# Mutating an antibody Fv against a YlxR domain-containing protein

The target was a YlxR domain-containing protein from Actinomyces: MATTSHVPERTCIGCRQRAPRAQLLRLVLTSSGELDVDARAVRPGRGAWIHPDPECLTLAERRRAAPRALRTCGPLDVARVRGFLERGLVNDSEVPAARPGERTTDSEGG

The starting Fv, with each chain numbered sequentially, was: VH: QVQLVQSGAEVKKPGSSVKVSCKASGGKEVISEINWVRQAPGQGLEWMGGIITVFGFKNYAQKFQGRVTITADKSTSTAYMELSSLRSEDTAVYYCAREDLYVEGSDGALEVWGQGTTVTVSS VL: QSVLTQPPSASGTPGQRVTISCSGSSSNIGDEGVNWYQQLPGTAPKLLIYDNNKRPSGVPDRFSGSKSGTSASLAISGLQSEDEADYYCAAFDDDLADLVFGGGIKLTVL

The two are predicted to dock like this:
């Protein structure tokens, strides 16, 4: 029997592609119901997963994907997540490794 | 209102490729996704993949991974689907359909459809 | 062998209410919004319901949707002869990262 990889995969709530979880940021709700980044993927509770890319965060906002994935009502403010991505672009040590990609940008911007 | 107009019917031999076009008119290229769905004669609908045109992100159904290529040309507002290594079971009507990403909860909802392109694969 | 299961056919008489079912799993209907499509003979599908129970503009309110657990239903009240069509349920499947459809159900108006 061919063994499946031991690498856990998750679906990005932005672009909807599966990826090794090491390439994704985990998002959780705080005890006050706010959306937050679980950078080390260790906090308890239900999580959602997203590429550490501004495009994926934009898609997740448009899709309203985080509330659905986290089983909560109403829109969630993404300011903490966006701030983390902006700091991660400056401080590389907290951002998951860039994904090796089948995702392409070869269409002409559109 | 957005409309999708597809290229005309194709007759192909096994082992060849087909490239179907899907031209959008109606002007608003706010974040959207053009999806491809096929329907074999007498059968149901089958999603093949899509492209988020603003970012160029492509998603392919697992069944078609490796055989389908989806692209877009923003300057002509046209998306393309190319299916290679054609077999007789690829005979189907191929639809493009648009997901509008601005509507809350519209995830995966294909609200505008092209007229369909019949592809016949026979020897 | 569609990922979502629908009965192959249903029927009703004008004026009656019919209910069309769709069965899935926790990775699709359980976690994701359900969409419904009507396909008249020889035409492209038309979106009737999205996000379980929302109607796009132009769809009559006699079409309604609901979801319970991993099952979804489309109800058509005041059945009309022009409602004779194929009906498909659809949802994103998080494990497959695919948009999946039911096998379709042929509704006959007697």
């Amino acid at each position: 029997m061919a063994t499946t990889s031991h690498v856990p995969e998750r679906t990005c709530i932005g672009c909807r592609q599966r990826a090794p979880r090491a390439q994704l940021l985990r998002l959780v709700l705080t005890s006050s119901g706010e959306l937050d980044v679980d950078a080390r993927a260790v906090r308890p509770g239900r999580g959602a997963w997203i590429h550490p890319d501004p495009e994926c965060l934009t898609l997740a906002e448009r899709r309203r994907a985080a509330p659905r994935a986290l089983r909560t009502c109403g829109p969630l403010d993404v300011a903490r997540v966006r701030g983390f991505l902006e700091r991660g672009l400056v401080n590389d040590s907290e951002v998951p490794a860039a994904r090796p990609g089948e995702r392409t940008t070869d269409s002409e911007g559109g | 209102q957005v409309q999708l107009v597809q290229s005309g019917a194709e007759v192909k031999k096994p082992g060849s490729s087909v490239k179907v076009s899907c031209k959008a008119s109606g002007g608003k290229e706010v974040i959207s996704e053009i999806n491809w769905v096929r329907q074999a004669p007498g059968q149901g609908l089958e999603w093949m993949g899509g492209i988020i045109t603003v970012f160029g992100f492509k998603n392919y159904a697992q069944k078609f991974q490796g055989r389908v290529t989806i692209t877009a040309d923003k300057s002509t507002s046209t998306a393309y689907m190319e299916l290679s290594s054609l077999r007789s079971e690829d005979t189907a009507v191929y639809y493009c359909a648009r997901e509008d990403l601005y509507v809350e909860g519209s995830d995966g909802a294909l609200e505008v459809w092209g007229q369909g392109t019949t592809v016949t694969v026979s020897s | 062998q569609s990922v979502l299961t629908q009965p192959p056919s249903a029927s009703g008489t004008p004026g009656q209410r019919v209910t069309i079912s769709c069965s899935g799993s926790s990775s699709n209907i359980g976690d994701e919004g359900v969409n419904w499509y009507q396909q008249l003979p020889g035409t492209a599908p038309k979106l009737l319901i999205y996000d379980n129970n929302k109607r796009p503009s132009g769809v009559p309110d006699r079409f309604s949707g609901s979801k319970s657990g991993t099952s979804a239903s489309l109800a058509i009240s005041g059945l009309q002869s022009e409602d004779e069509a194929d009906y498909y349920c659809a949802a994103f499947d998080d494990d497959l990262a695919d948009l999946v459809f039911g096998g379709g159900i042929k509704l006959t108006v007697l």

All structures and binding effects here are a computer model's presumably reasonable guesses, and none was measured.

## The light-chain loops and the target's arginines

The first design carried light G33P and was a better predicted binder. Glycine had only grazed target R68, whereas the proline ring rested against it. That contact, perhaps with a stiffer CDR-L1, seemed to outweigh the loss of light D51's salt bridge to the same arginine. This design became the baseline.

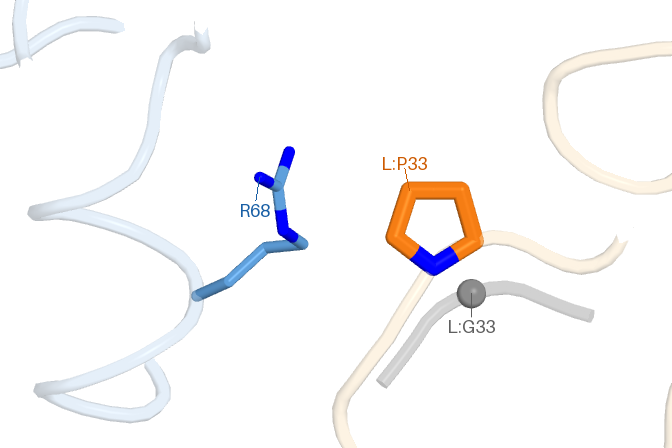
Light G33P beside target R68, with the old side chain gray, the new one orange and the target's residues blue. Here and below, any dashes link polar atoms that lie close in one sampled model; the text goes by what most predictions agree on, which may be fewer bonds.

Light A97G left predicted affinity about the same, and the baseline stood. Alanine had leaned on target R18, while glycine only brushed target T11, R16 and R18. Heavy L101 also lost contact with target R63. The alanine methyl apparently contributed little.

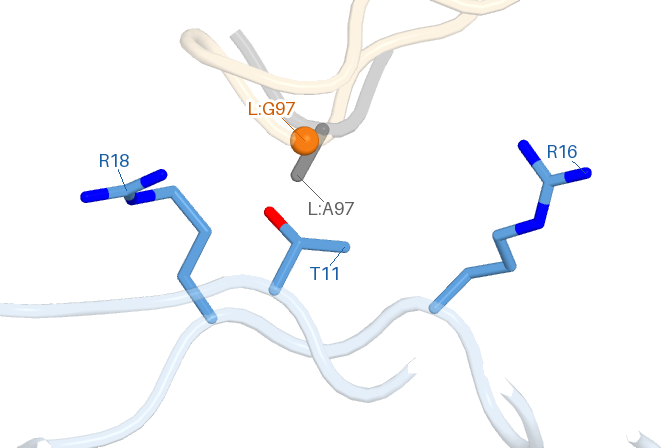
Light A97G with target T11, R16 and R18.

## CDR-H2 and CDR-L3

Heavy T53S with light L96Y made a far poorer predicted binder and was discarded. Neither position touched the target steadily before or after, and heavy F57 gained a contact with target C56. The contacts did not explain this result.

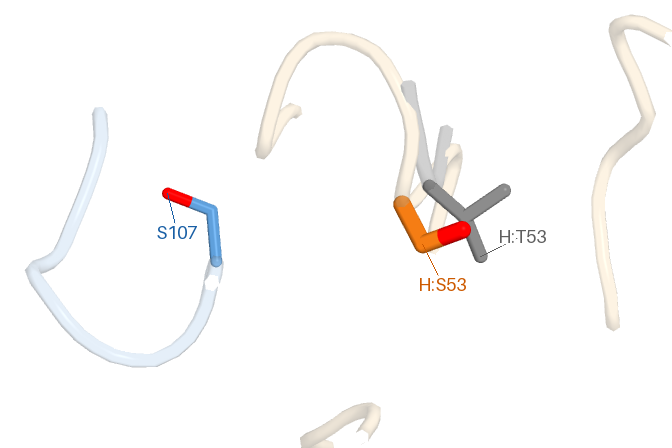
Heavy T53S with target S107.

Pairing heavy F55Y with light F92Y sharply decreased predicted affinity, so neither was kept. Heavy Y55 still lay against target E55 and L59, while light Y92 retained target R16 but lost T11. Heavy I31 picked up target R62. An added hydroxyl may have been awkward to accommodate at either site, but the effects could not be separated.

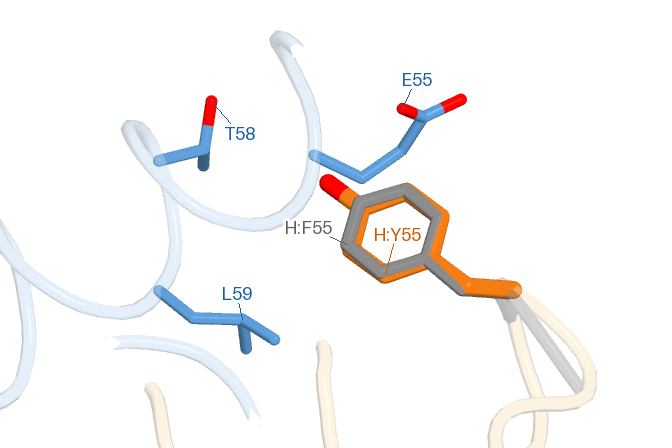
Heavy F55Y with target E55, T58 and L59.

Heavy I52Q was expected to hurt binding badly and was dropped. Glutamine met target L59 as isoleucine had, and heavy F57 gained target C56. A polar amide was probably a poor substitute for isoleucine's branched hydrocarbon against a leucine.

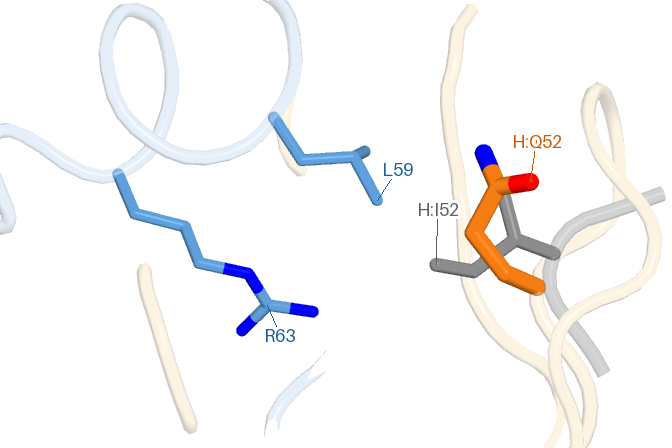
Heavy I52Q with target L59 and R63.

With light D95Y and A97Y, predicted affinity fell steeply, and the baseline stayed. Light D95 had made a backbone hydrogen bond to target R18, which light A97 also touched. The new complex could not be placed reliably, so crowding by the large rings was only a possibility.

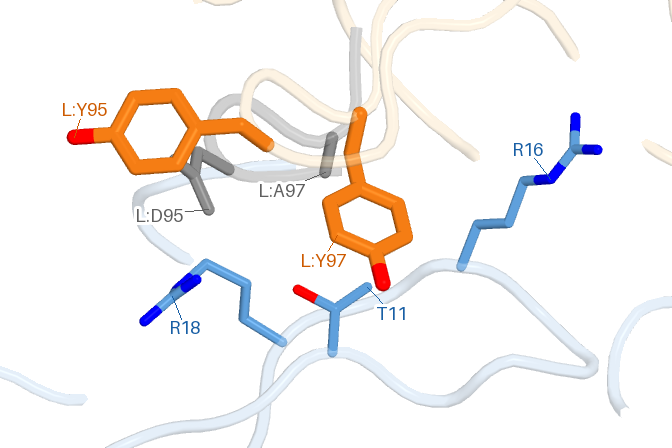
Light D95Y and A97Y with target T11, R16 and R18.

## The heavy-chain loops along the target helix

Heavy F57K and Y102S together increased predicted affinity and entered the baseline. Phenylalanine had contacted target C15, E55, L59 and R103. Lysine instead formed salt bridges with target D53 and E55 while lying along the latter. Serine scarcely reached target R62, where tyrosine had rested. Matching an acidic patch on this arginine-rich surface plausibly helped, although neither mutation was tested alone.

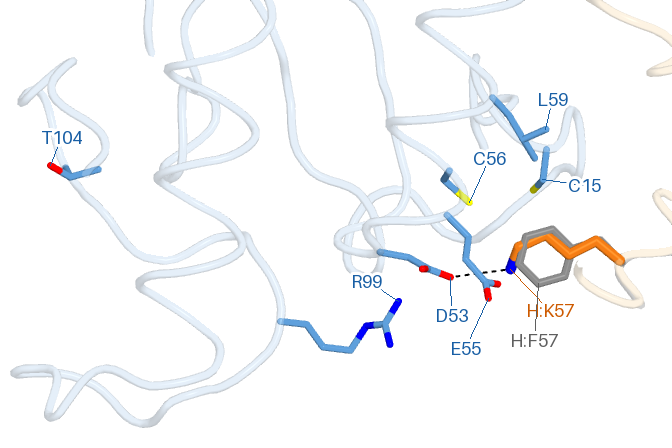
Heavy F57K with target residues including C15, D53, E55, C56 and L59.

Heavy F55R and G108W produced a much poorer predicted binder and were set aside. Heavy F55 had covered target E55 and L59, and heavy G108 had skimmed target R16. No dependable arrangement emerged for the mutant, leaving it unclear whether the lost phenyl ring, added charge or tryptophan's bulk mattered.

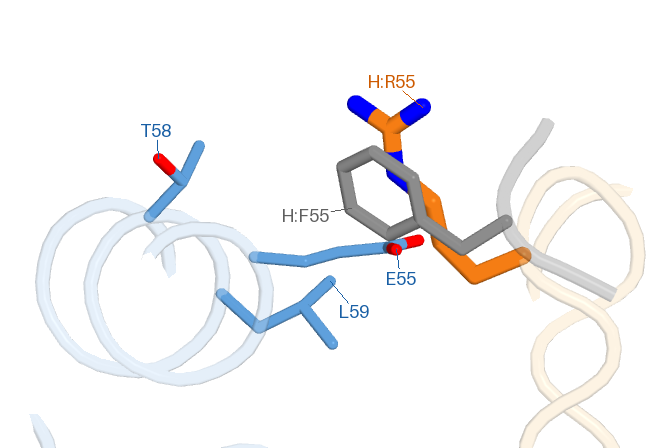
Heavy F55R with target E55, T58 and L59.

## The acidic residues of CDR-L1

Light E32W decreased predicted affinity and was not retained. Glutamate had formed salt bridges with target R16 and R68, whereas tryptophan made only glancing contact with R16. Heavy D107 also stopped nestling against target R63, and light D95 lost its backbone hydrogen bond to target R18. Removing a negative charge between arginines was the likely cost.

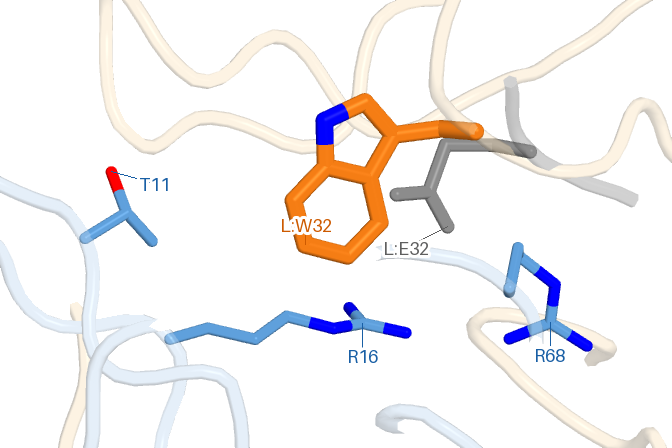
Light E32W with target T11, R16 and R68.

Light D31E was expected to make little difference, so aspartate stayed. In the baseline it paired with target R71, and the longer glutamate reached target R46 as well. Exposed salt bridges often add little because water competes for the charges, which may have applied here.

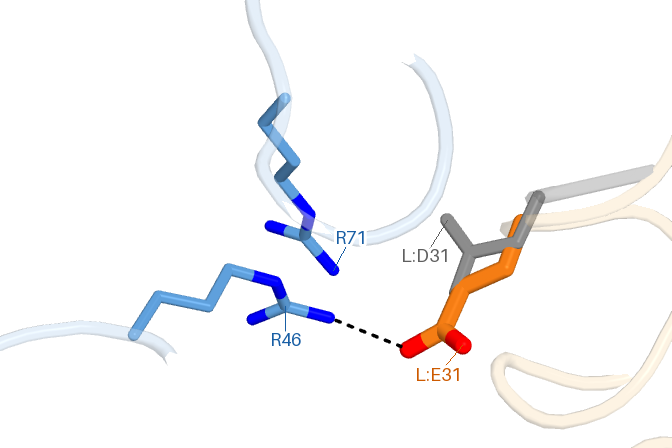
Light D31E with target R46 and R71.

## Around target R16, L59 and R63

Combining heavy I52L with light F92Q gave a far poorer predicted binder, which was rejected. Leucine still touched target L59. Glutamine stayed against target R16 and hydrogen-bonded to it, but gave up phenylalanine's contact with target T11. Isoleucine's shape, the aromatic ring or both may have mattered more than the new hydrogen bond.

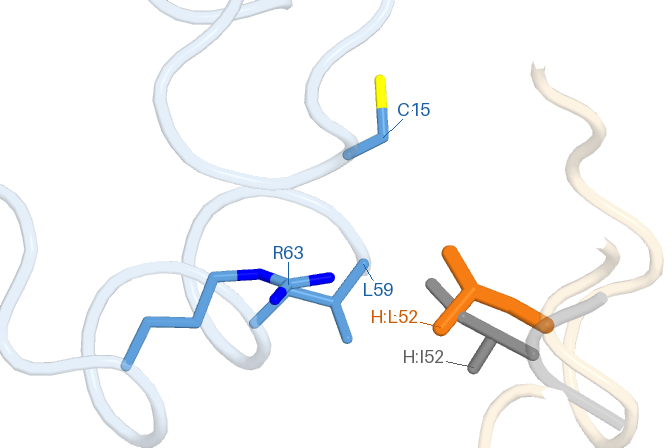
Heavy I52L with target C15, L59 and R63.

Predicted affinity held roughly steady with heavy G108K, and the baseline was unchanged. A marginal contact with target R16 gave way to an equally faint one with R63, while heavy N59 settled against target R16. The position seemed peripheral enough to tolerate a flexible, positively charged side chain.

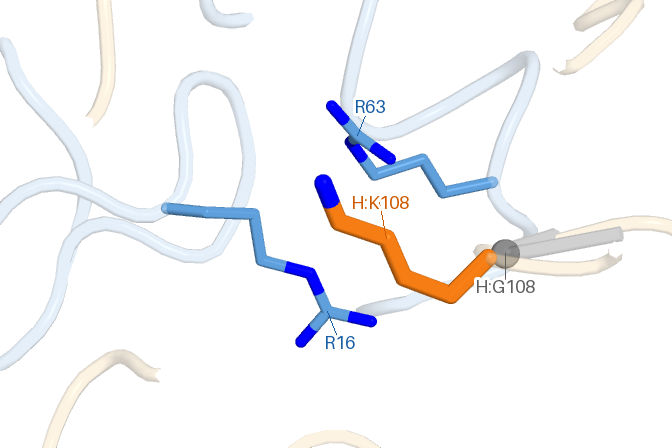
Heavy G108K with target R16 and R63.

Heavy N59S plus L101V was expected to hurt, and both were left behind. Serine lost asparagine's hydrogen bond to the backbone of target C15 and hardly reached target Q17. Valine preserved leucine's contact with target R63, but light E32 lost its salt bridge to target R16. Serine may have been too short, though valine could have contributed.

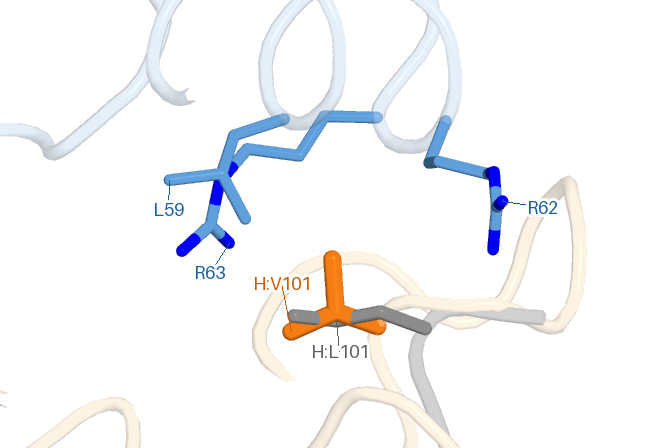
Heavy L101V with target L59, R62 and R63.

## Charged contacts across both chains

Heavy K57E with light D31W greatly decreased predicted affinity and was not adopted. Glutamate abandoned lysine's partners, target D53 and E55, to touch target C15 and pair with target R99. Tryptophan replaced the salt bridge to target R71 by lying against R71 and T72. Other contacts shifted too: heavy I52 moved from target L59 to C15, heavy L101 moved from target R63 to L59, and heavy N59 lost its hydrogen bond. Repulsion from the acidic patch may have driven this rearrangement, but tryptophan's share was unknown.

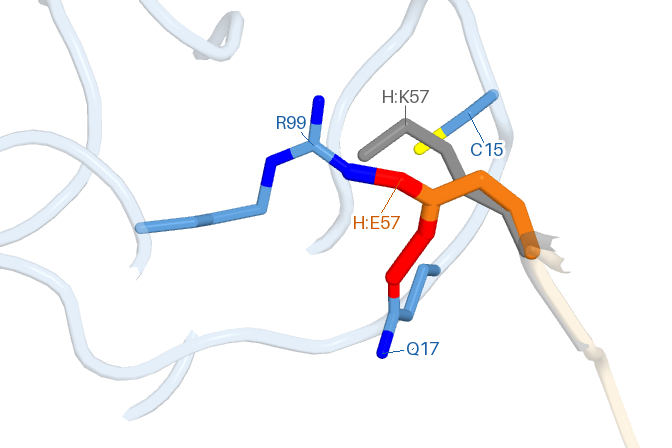
Heavy K57E with target C15, Q17 and R99, the old binder overlaid on the new pose.

Heavy E99D with light D31Q yielded a better predicted binder and became the baseline. The shorter aspartate lost the salt bridge to target R63 and had no steady target contact, and heavy E33 lost its bridge to that arginine too. Glutamine exchanged a salt bridge with target R71 for a hydrogen bond, while light D94 regained a backbone hydrogen bond to target R18. These contacts did not clearly explain the gain, and neither mutation could be credited alone.

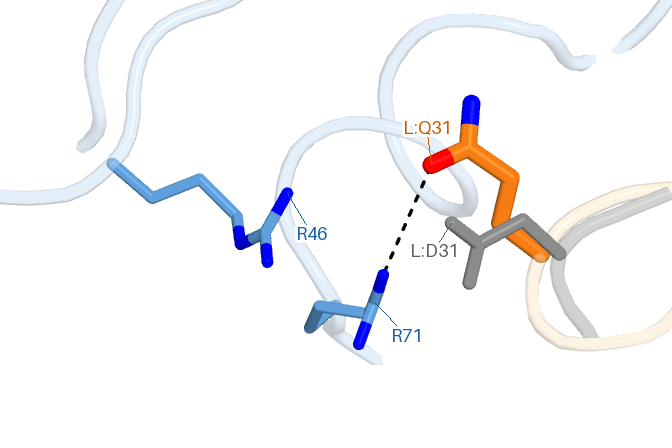
Light D31Q with target R46 and R71.

## The whole interface

The best design overall combined heavy F57K, E99D and Y102S with light D31Q and G33P, and was a far better predicted binder than the start.

Its sequence was: VH: QVQLVQSGAEVKKPGSSVKVSCKASGGKEVISEINWVRQAPGQGLEWMGGIITVFGKKNYAQKFQGRVTITADKSTSTAYMELSSLRSEDTAVYYCARDDLSVEGSDGALEVWGQGTTVTVSS VL: QSVLTQPPSASGTPGQRVTISCSGSSSNIGQEPVNWYQQLPGTAPKLLIYDNNKRPSGVPDRFSGSKSGTSASLAISGLQSEDEADYYCAAFDDDLADLVFGGGIKLTVL

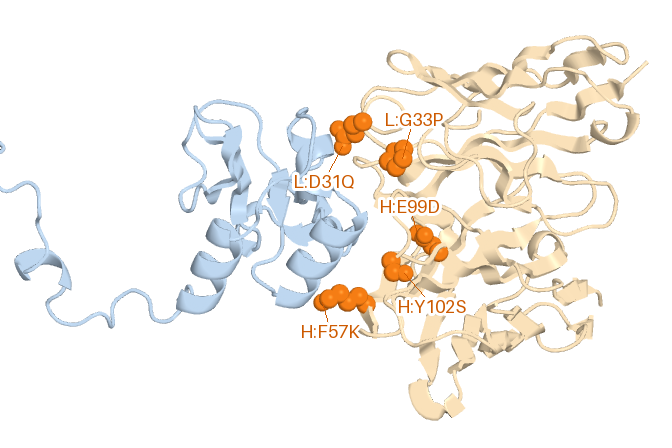
The final complex, with the target pale blue, the binder pale orange and the side chains that differ from the start as orange spheres.

The predictions favored nonpolar side chains against target L59, namely heavy I52 and F55, and light F92 against target T11 and R16. Every design replacing one of these fared much worse, although only heavy I52Q was tested alone.

Charge appeared best matched locally, with heavy K57 facing target D53 and E55 and light E32 facing target R16 and R68. Heavy D107 and E104, never mutated, supplied further acidic partners for the target's arginines. Heavy N59 held the backbone of target C15, and light D94 and D95 made backbone hydrogen bonds to target R18. Proline was preferred over glycine at light 33.

The predictions argued against a polar residue at heavy 52, tryptophan at light 32 and, less certainly, an acid at heavy 57 or bulky rings at light 95 and 97. They also gave no reason simply to accumulate salt bridges: adding one at light 31 changed little, and the best design had given some up.